# Fitting a Nanobody to the Acyl Carrier Protein AsbD, Swap by Swap

## The surface to be covered

The target is the acyl carrier protein AsbD, one of a family of small helical proteins that carry growing chemical chains on a cofactor attached to a conserved serine. The chain used here may be one domain of it.

Target sequence: MRREALKNAVLKIMTEKMELKNVTHLEETMRLNQDLYIDSVMMLQLIVYIEMDVKLCVPEDEVDPKAFLTVGSLLDFMEELQPLQDVNVNN

The site poses a mixed chemical problem. Target residues V41, L44, V48 and M52 offer greasy surface, which rewards nonpolar side chains that shut out water. Among and beside them sit polar Q45 and Y49, which can hydrogen-bond, and the acids E51, E60 and E62, which carry negative charge. A binder has to bury the first group without leaving the others unsatisfied.

The binder is a nanobody, a single antibody domain that reaches its target mainly through three loops, CDR1, CDR2 and CDR3. Its residues are numbered sequentially along the chain, not by an antibody scheme.

Starting nanobody: QVQLQESGGGSVQAGGSLTLSCAASGYTDGIIIEGWFRQAPGKENEGVAAILVSIGLTTYADSVKGRFTISRDNAKDTVYLRMNSLKPEDTAIYYCASVVFLNPEGGQTRYWGQGTQVTVSS

This is the structural model for those sequences.
Amino acid sequence: MRREALKNAVLKIMTEKMELKNVTHLEETMRLNQDLYIDSVMMLQLIVYIEMDVKLCVPEDEVDPKAFLTVGSLLDFMEELQPLQDVNVNN
Amino acid sequence: QVQLQESGGGSVQAGGSLTLSCAASGYTDGIIIEGWFRQAPGKENEGVAAILVSIGLTTYADSVKGRFTISRDNAKDTVYLRMNSLKPEDTAIYYCASVVFLNPEGGQTRYWGQGTQVTVSS
């Protein structure tokens, strides 16, 4: 998934799922907490929606907390994730 | 139905410590975020700390980083907030909360505990 498409998916999550109505666009330098007012719970909600809506596999036991600093660091984190796969459902 | 029960609140002197507990029951399948919010008189709710249960990832408000620790006992479905170096501005009603995601295309359900008072005197 290309980086611009990932950024657009994140914007859609923020506005449609997390109801951040004041967010109209994303710049990679925007800080999630200080500029977008994403608090501690909302940062984890983002991770859940990334797995559920964007279909990326978030590792069970480790996520670098630095992924939550800016839109850019979040996109860097998302680019390293594998697509979510359904093959394990059939075990 | 999910139920959350907080305990461990009380009064302490500035610099003291408290540990809050939140026992959960009634979870079904889903992705679960558990966390703590607080509300001081005349102020809006502030998210304090949260944990993503499946992977153990934690986040904290800047105002409590280095002083508060969230942790979870998965066998007991109980989340803890260990609060050290308490300050008068930490005085608030603390609420346990959870957000449960049942499926990727569905909504989410939020559950709240009743709240527990934490008072930090100077």

In the starting model, I31 and I33 of CDR1 packed on the helix bearing L44, Q45, V48 and M52. CDR2 covered L44, E60 and V63, with T59 hydrogen-bonding to the backbone of S40. In CDR3, F101 packed on Q45, V48, Y49 and M52, while Q108 hydrogen-bonded to Q45.

Nothing here was measured: the structures are predicted, and so is every change in binding, which a computational model scored from those structures. Each mutant is compared with the template, the best design so far.

## CDR2 against the acidic edge and its greasy neighbors

The first mutant carried I55->R/L57->F, two swaps in CDR2. It was a better predicted binder than the starting design and became the new template. I55 had packed on the target's E60; R55 instead formed a salt bridge with E51 and a hydrogen bond to the backbone of V58. L57 had packed on L44, V63 and F68, whereas F57 covered I47, V58, E60 and V63. A positive charge facing an acid probably helped, but the swaps came together, so neither can be given the credit.

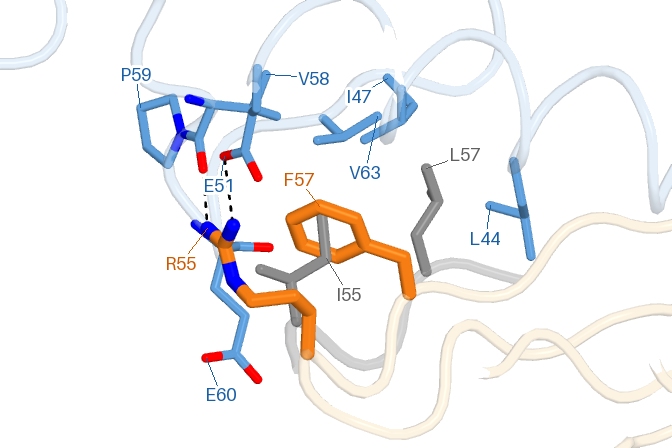
I55->R/L57->F near target residues L44, I47, E51, V58, P59, E60 and V63, with old side chains gray, new ones orange and the target's blue. These views use one predicted model apiece and draw its polar contacts as dashes; the discussion ignores those that don't recur across predictions.

Next came R55->E, a single swap at the CDR2 position just described. The calculation strongly disfavored it, and the template stayed. R55 had bridged to E51 and bonded to the backbone of V58; with E55, the model could not settle on a trustworthy placement. The likely reason is charge: glutamate would set a negative group near the target's own acids.

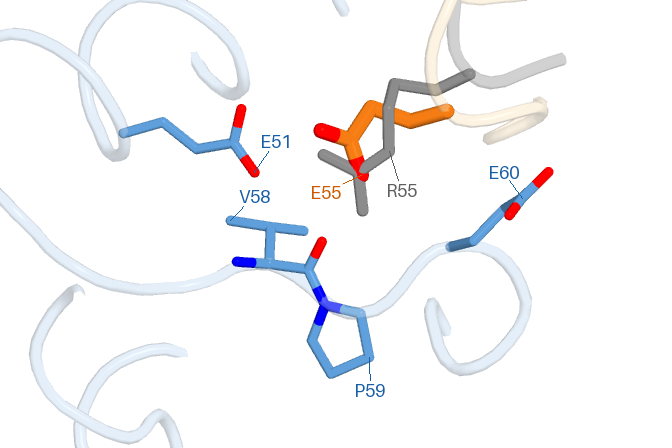
R55->E near target residues E51, V58, P59 and E60.

The following mutant combined F57->L in CDR2 with G107->T in CDR3. It ranked lower than the template, which was kept. L57 still packed on I47 and V63 and picked up L44, but it lost the contacts F57 had made with V58 and E60. Position 107 had no steady contact before or after, though Q108 nearby lost its hydrogen bond to Y49. Leucine's smaller surface may have cost something, but the paired swap leaves that open.

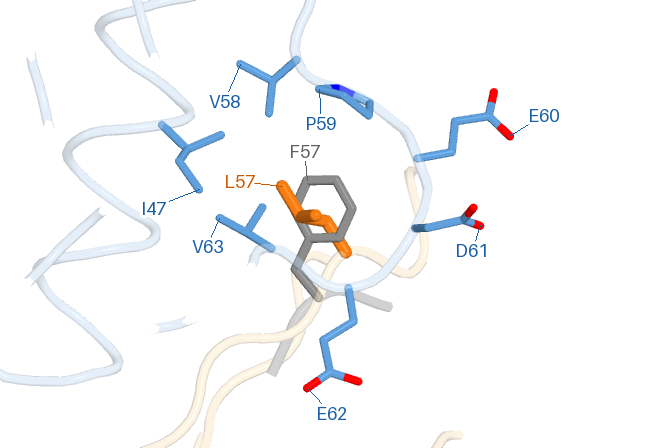
F57->L near target residues I47, V58, P59, E60, D61, E62 and V63.

R55->K/G56->L altered two adjacent CDR2 residues. This mutant was predicted to bind worse, so neither swap was carried forward. K55 reproduced both of R55's interactions, the salt bridge with E51 and the hydrogen bond to V58's backbone. Residue 56 made no steady contact as glycine or as leucine. The contacts therefore do not explain the loss.

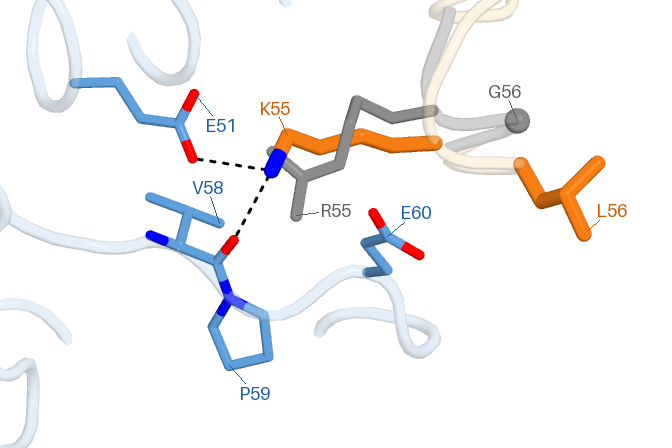
R55->K/G56->L near target residues E51, V58, P59 and E60.

F57->S/R110->S paired a CDR2 swap with one in CDR3. Computed binding went down sharply, and the template was unchanged. F57 had packed on I47, V58, E60 and V63, while R110 had only grazed V41 and Q45. The model found no dependable pose for the double mutant. Serine is small and polar, a poor substitute for an aromatic ring on a greasy patch, though the share owed to R110->S is unknown.

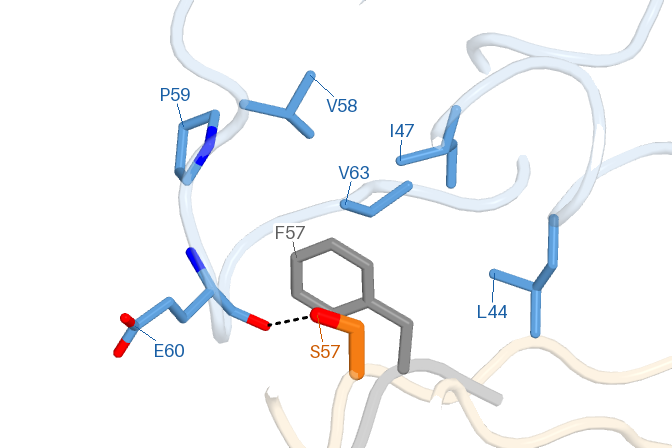
F57->S near target residues L44, I47, V58, P59, E60 and V63.

I51->M/L52->R changed two neighbors in the middle of CDR2. The mutant was a poorer predicted binder, and the template stood. Residue 51 touched L44 only lightly in either form. L52 had packed on V48; R52 gave that up for a salt bridge with E51 and a hydrogen bond to the backbone of N91. R55 also gained packing on E60, and F57 on L44. More contacts did not mean a better rank. Perhaps a second arginine at E51, already paired with R55, repaid too little for the lost greasy contact.

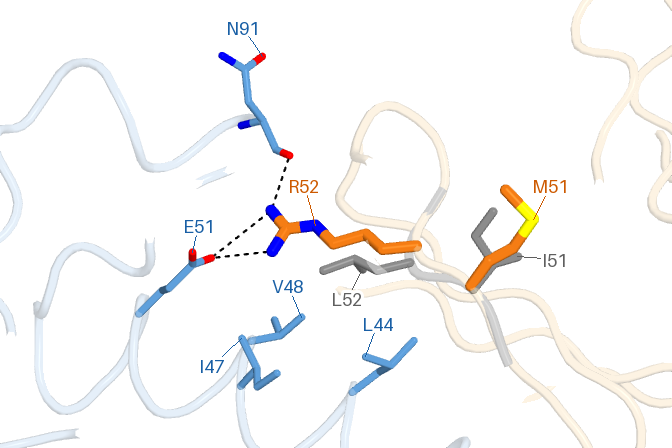
I51->M/L52->R near target residues L44, I47, V48, E51 and N91.

## CDR3 and CDR1 on the central helix

F101->Y/P104->R changed two CDR3 residues. It ranked far lower than the template, which remained in place. F101 had packed on Q45, V48 and Y49, and P104 had lightly touched K17 and M52. No reliable pose emerged for the mutant. Tyrosine adds a polar hydroxyl to the ring and arginine adds a charge; either could be unwelcome here, and the pair cannot tell them apart.

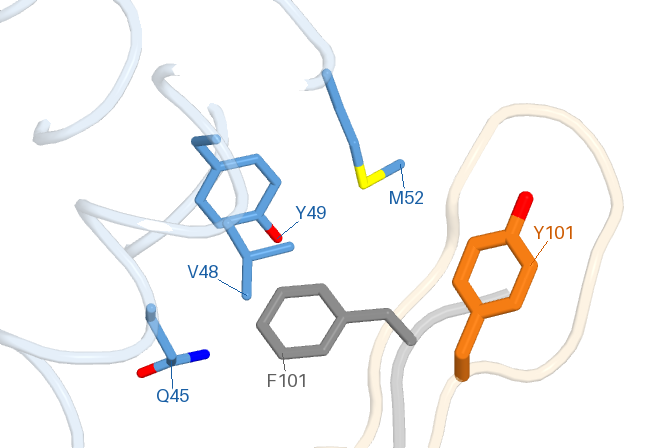
F101->Y near target residues Q45, V48, Y49 and M52.

I33->L was a single swap in CDR1. The calculation disfavored it heavily, and I33 was retained. The isoleucine had packed on L44 and Q45, but with leucine the predicted placement was no longer credible. The two side chains are equally greasy and have the same number of atoms, differing only in where they branch, so the fit at this spot may depend on shape.

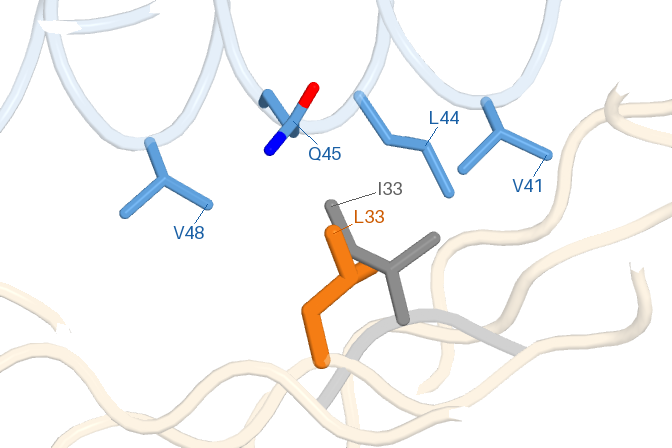
I33->L near target residues V41, L44, Q45 and V48.

I31->S, also alone and also in CDR1, came next. It was predicted to bind much worse, leaving the template as it was. I31 had packed on V48; once it was serine, the model offered no firm pose. A small polar side chain probably cannot replace the greasy cover that isoleucine gave V48.

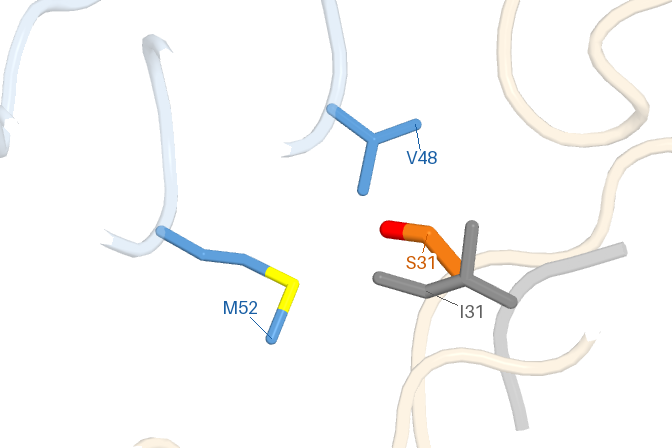
I31->S near target residues V48 and M52.

## The far side of CDR3

Q108->D was a single swap toward the end of CDR3. It was a far better predicted binder and became the new template. Q108 had hydrogen-bonded to Q45 and Y49, and D108 kept both bonds. Around it, V99 gained packing on Q45, and R110 gained a hydrogen bond to Q45. Aspartate is shorter than glutamine and negatively charged, which may suit this spot better, but the modest change in contacts does not account for so large a gain.

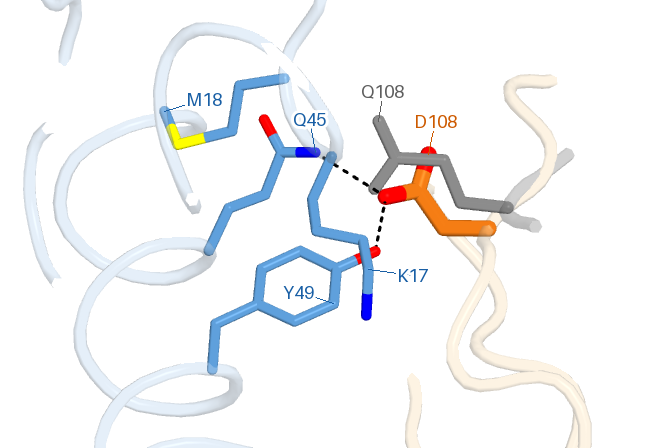
Q108->D near target residues K17, M18, Q45 and Y49.

L102->T/P104->L, two more CDR3 swaps, were then added to that design. The mutant ranked higher, and both swaps were carried forward. Neither position had a steady contact with the target before or after, so the interface gives no reason for the gain. An effect on the loop's own shape is possible but unshown, and the two swaps cannot be separated.

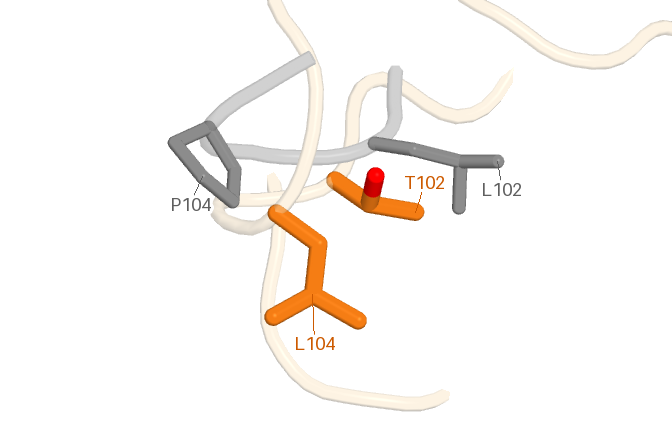
L102->T/P104->L in CDR3, with no target residue close enough to be drawn.

E105->G/D108->E stayed in the same loop. Computed binding went down, and the template kept E105 and D108. Residue 105 had no steady contact in either form. E108 preserved the side-chain hydrogen bonds to Q45 and Y49, but the backbone hydrogen bond from position 108 to Y49 disappeared, as did V99's packing on Q45. Glutamate has the same charge as aspartate but is longer, so length may matter here; the E105 swap clouds that reading.

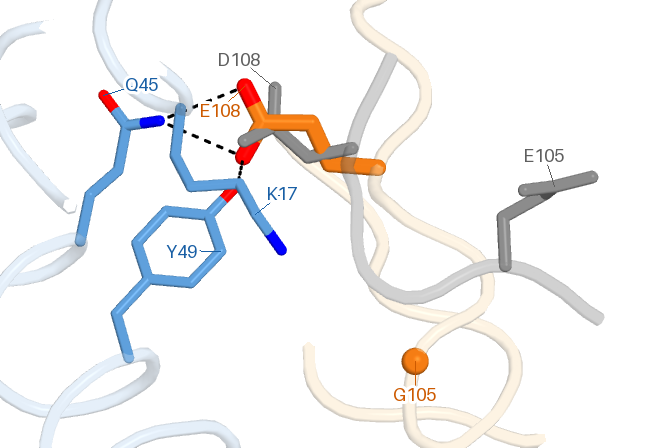
E105->G/D108->E near target residues K17, Q45 and Y49.

## CDR2 and the CDR3 glycines

F57->Y/G106->T joined a CDR2 swap to one in CDR3. It ranked far lower, so F57 and G106 stayed. In the current template, F57 packed on E62 and V63. Y57 touched more of the target, namely I47, V58, E60, D61, E62 and V63, and hydrogen-bonded to the backbone of P59. Meanwhile, residue 106 lost its backbone hydrogen bond to K17. That loss may have contributed, but the longer contact list at 57 clearly did not rescue the mutant.

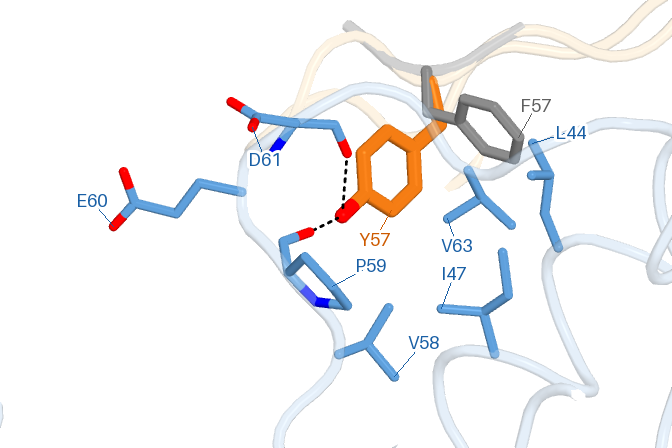
F57->Y near target residues L44, I47, V58, P59, E60, D61 and V63.

I51->T/G107->T also spanned the two loops. The mutant was predicted to bind worse, and the template did not change. Residue 51 kept its faint touch on L44, and residue 107 its faint touch on Y49. G106 even gained a backbone hydrogen bond to Y49. Nothing in these contacts explains the lower rank.

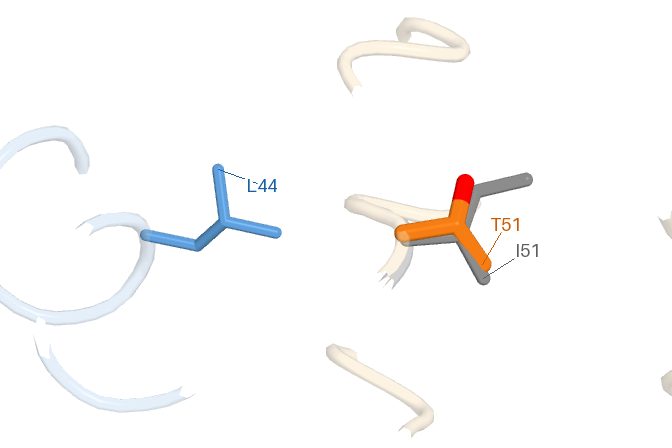
I51->T near target residue L44.

F57->R/G106->Q revisited two of these positions with different side chains. The calculation strongly disfavored the mutant, and neither swap was kept. R57 lost F57's packing on E62 and V63, packing instead on L44 and hydrogen-bonding to the backbone of P59. Q106 kept the backbone bond to K17. Nearby, R55 gained a salt bridge and packing with E60 but lost its bond to V58's backbone, and L52 no longer packed on V48. A charged chain may simply be a poor replacement for the phenylalanine ring.

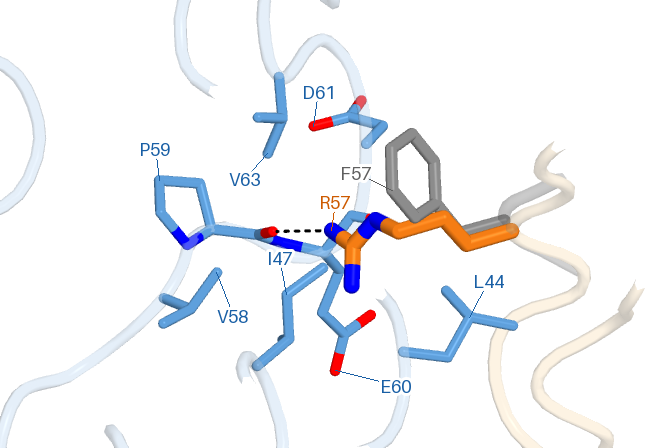
F57->R near target residues L44, I47, V58, P59, E60, D61 and V63.

R55->Q/G106->T again paired CDR2 with CDR3. This was a much poorer predicted binder, and R55 and G106 remained. Q55 packed on E60 but formed neither the salt bridge with E51 nor the bond to V58's backbone. T106 lost the backbone hydrogen bond to K17. A50 gained packing on L44, while L52 lost V48 and T59 lost M43. Glutamine has no charge to pair with E51, a likely part of the loss but not separable from the change at 106.

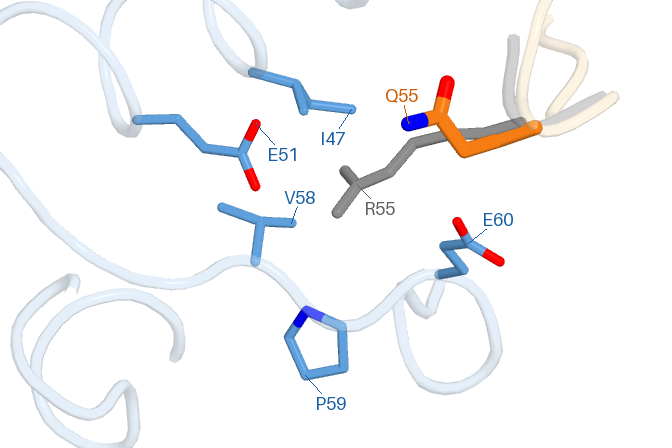
R55->Q near target residues I47, E51, V58, P59 and E60.

G106->T/G107->V replaced both adjacent CDR3 glycines. Computed binding fell by a large margin, and the glycines were retained. Position 106 lost its backbone hydrogen bond to K17, and position 107 its light touch on Y49. Elsewhere, L52 gained L44, F57 lost E62, and R110 lost its hydrogen bond to Q45. Glycine has no side chain, so added bulk may have disturbed this stretch, though which swap did more is unknown.

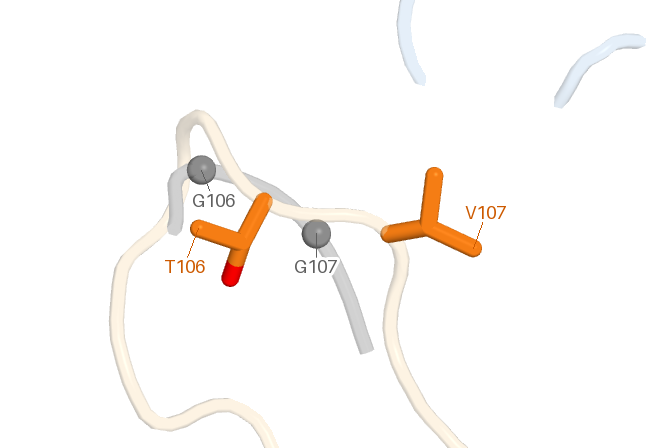
G106->T/G107->V, with the old binder laid onto the new pose and no target residue close enough to be drawn.

## The aromatic anchor and the center of CDR2

F101->R/R110->A altered two CDR3 residues that both met Q45. The mutant was predicted to bind far worse, and the template held. F101 had packed on Q45, V48, Y49 and M52, and R110 had hydrogen-bonded to Q45. The model gave no pose worth trusting for the replacement. A charge in place of the ring is a plausible cause, but alanine also removed R110's hydrogen-bonding group.

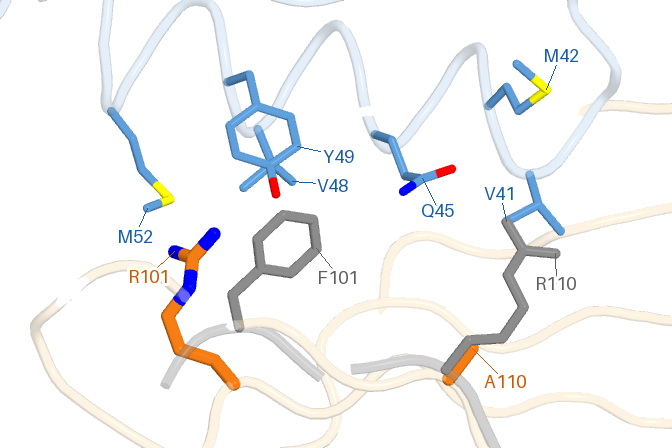
F101->R/R110->A, with the variant laid onto the earlier design's pose near target residues V41, M42, Q45, V48, Y49 and M52.

A50->W/R55->N changed two CDR2 positions. It ranked far below the template, and neither swap was adopted. W50 still packed on S40 and V41 and added a hydrogen bond to S40. N55, however, packed on E60 without R55's salt bridge to E51 or its bond to V58's backbone. I31 gained M52, but F37 lost D39 and V41, and A49 lost its backbone hydrogen bond to S40. Tryptophan's bulk and the missing charge could each have contributed.

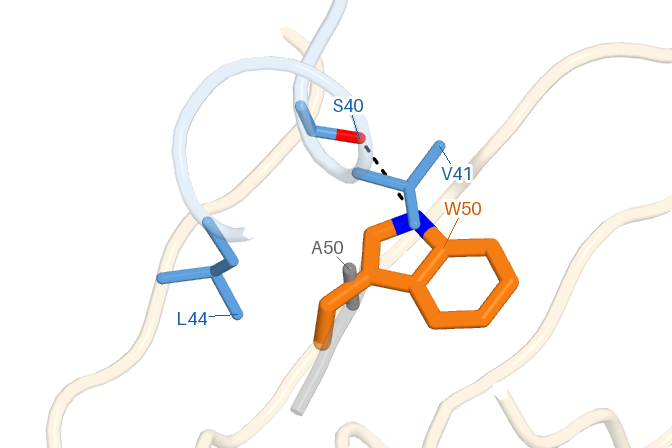
A50->W near target residues S40, V41 and L44.

## The assembled interface

The best design overall was therefore the template carrying I55->R/L57->F, Q108->D and L102->T/P104->L. The calculation ranked it far above the starting nanobody.

Final nanobody: QVQLQESGGGSVQAGGSLTLSCAASGYTDGIIIEGWFRQAPGKENEGVAAILVSRGFTTYADSVKGRFTISRDNAKDTVYLRMNSLKPEDTAIYYCASVVFTNLEGGDTRYWGQGTQVTVSS

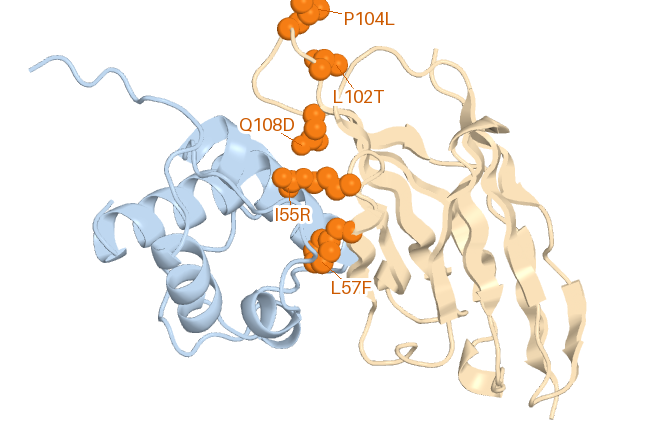
The whole final complex, with the target pale blue, the binder pale orange and the side chains that differ from the start shown as orange spheres.

## What this target wants from a binder

The predictions favor greasy side chains over the central helix. I31 and I33 of the binder cover L44, Q45 and V48, and single swaps show that each matters: serine at 31 and even leucine at 33 were heavily disfavored. F101 extends this cover to Y49 and M52. Tyrosine and arginine there both ranked far lower, though each came with a second swap. L52 and A50 also appear best left nonpolar, and A50 small, on similarly paired evidence.

At the acidic edge, position 55 favors arginine, which pairs with E51 and reaches the backbone of V58. Glutamate alone was strongly disfavored. Glutamine and asparagine lost the salt bridge and fared badly in company with other swaps, while lysine kept the contacts yet ranked lower beside G56->L. At 57, phenylalanine outranked leucine, serine, tyrosine and arginine, always in paired swaps; extra contacts did not make up the difference.

In CDR3, aspartate at 108 is the clearest single gain, facing Q45 and Y49. Glutamate ranked lower, but alongside E105->G. Glycines at 106 and 107 look worth keeping, as every mutant that replaced either one ranked lower, again never in isolation. R110 is best kept for its bond to Q45, with the same caution. The gain from T102 and L104 belongs to the pair and has no visible cause at the interface.

What to avoid, then, is negative charge at 55, polar or charged replacements on the greasy helix face, and bulk at the CDR3 glycines. A longer list of contacts is not by itself a sign of a better predicted binder.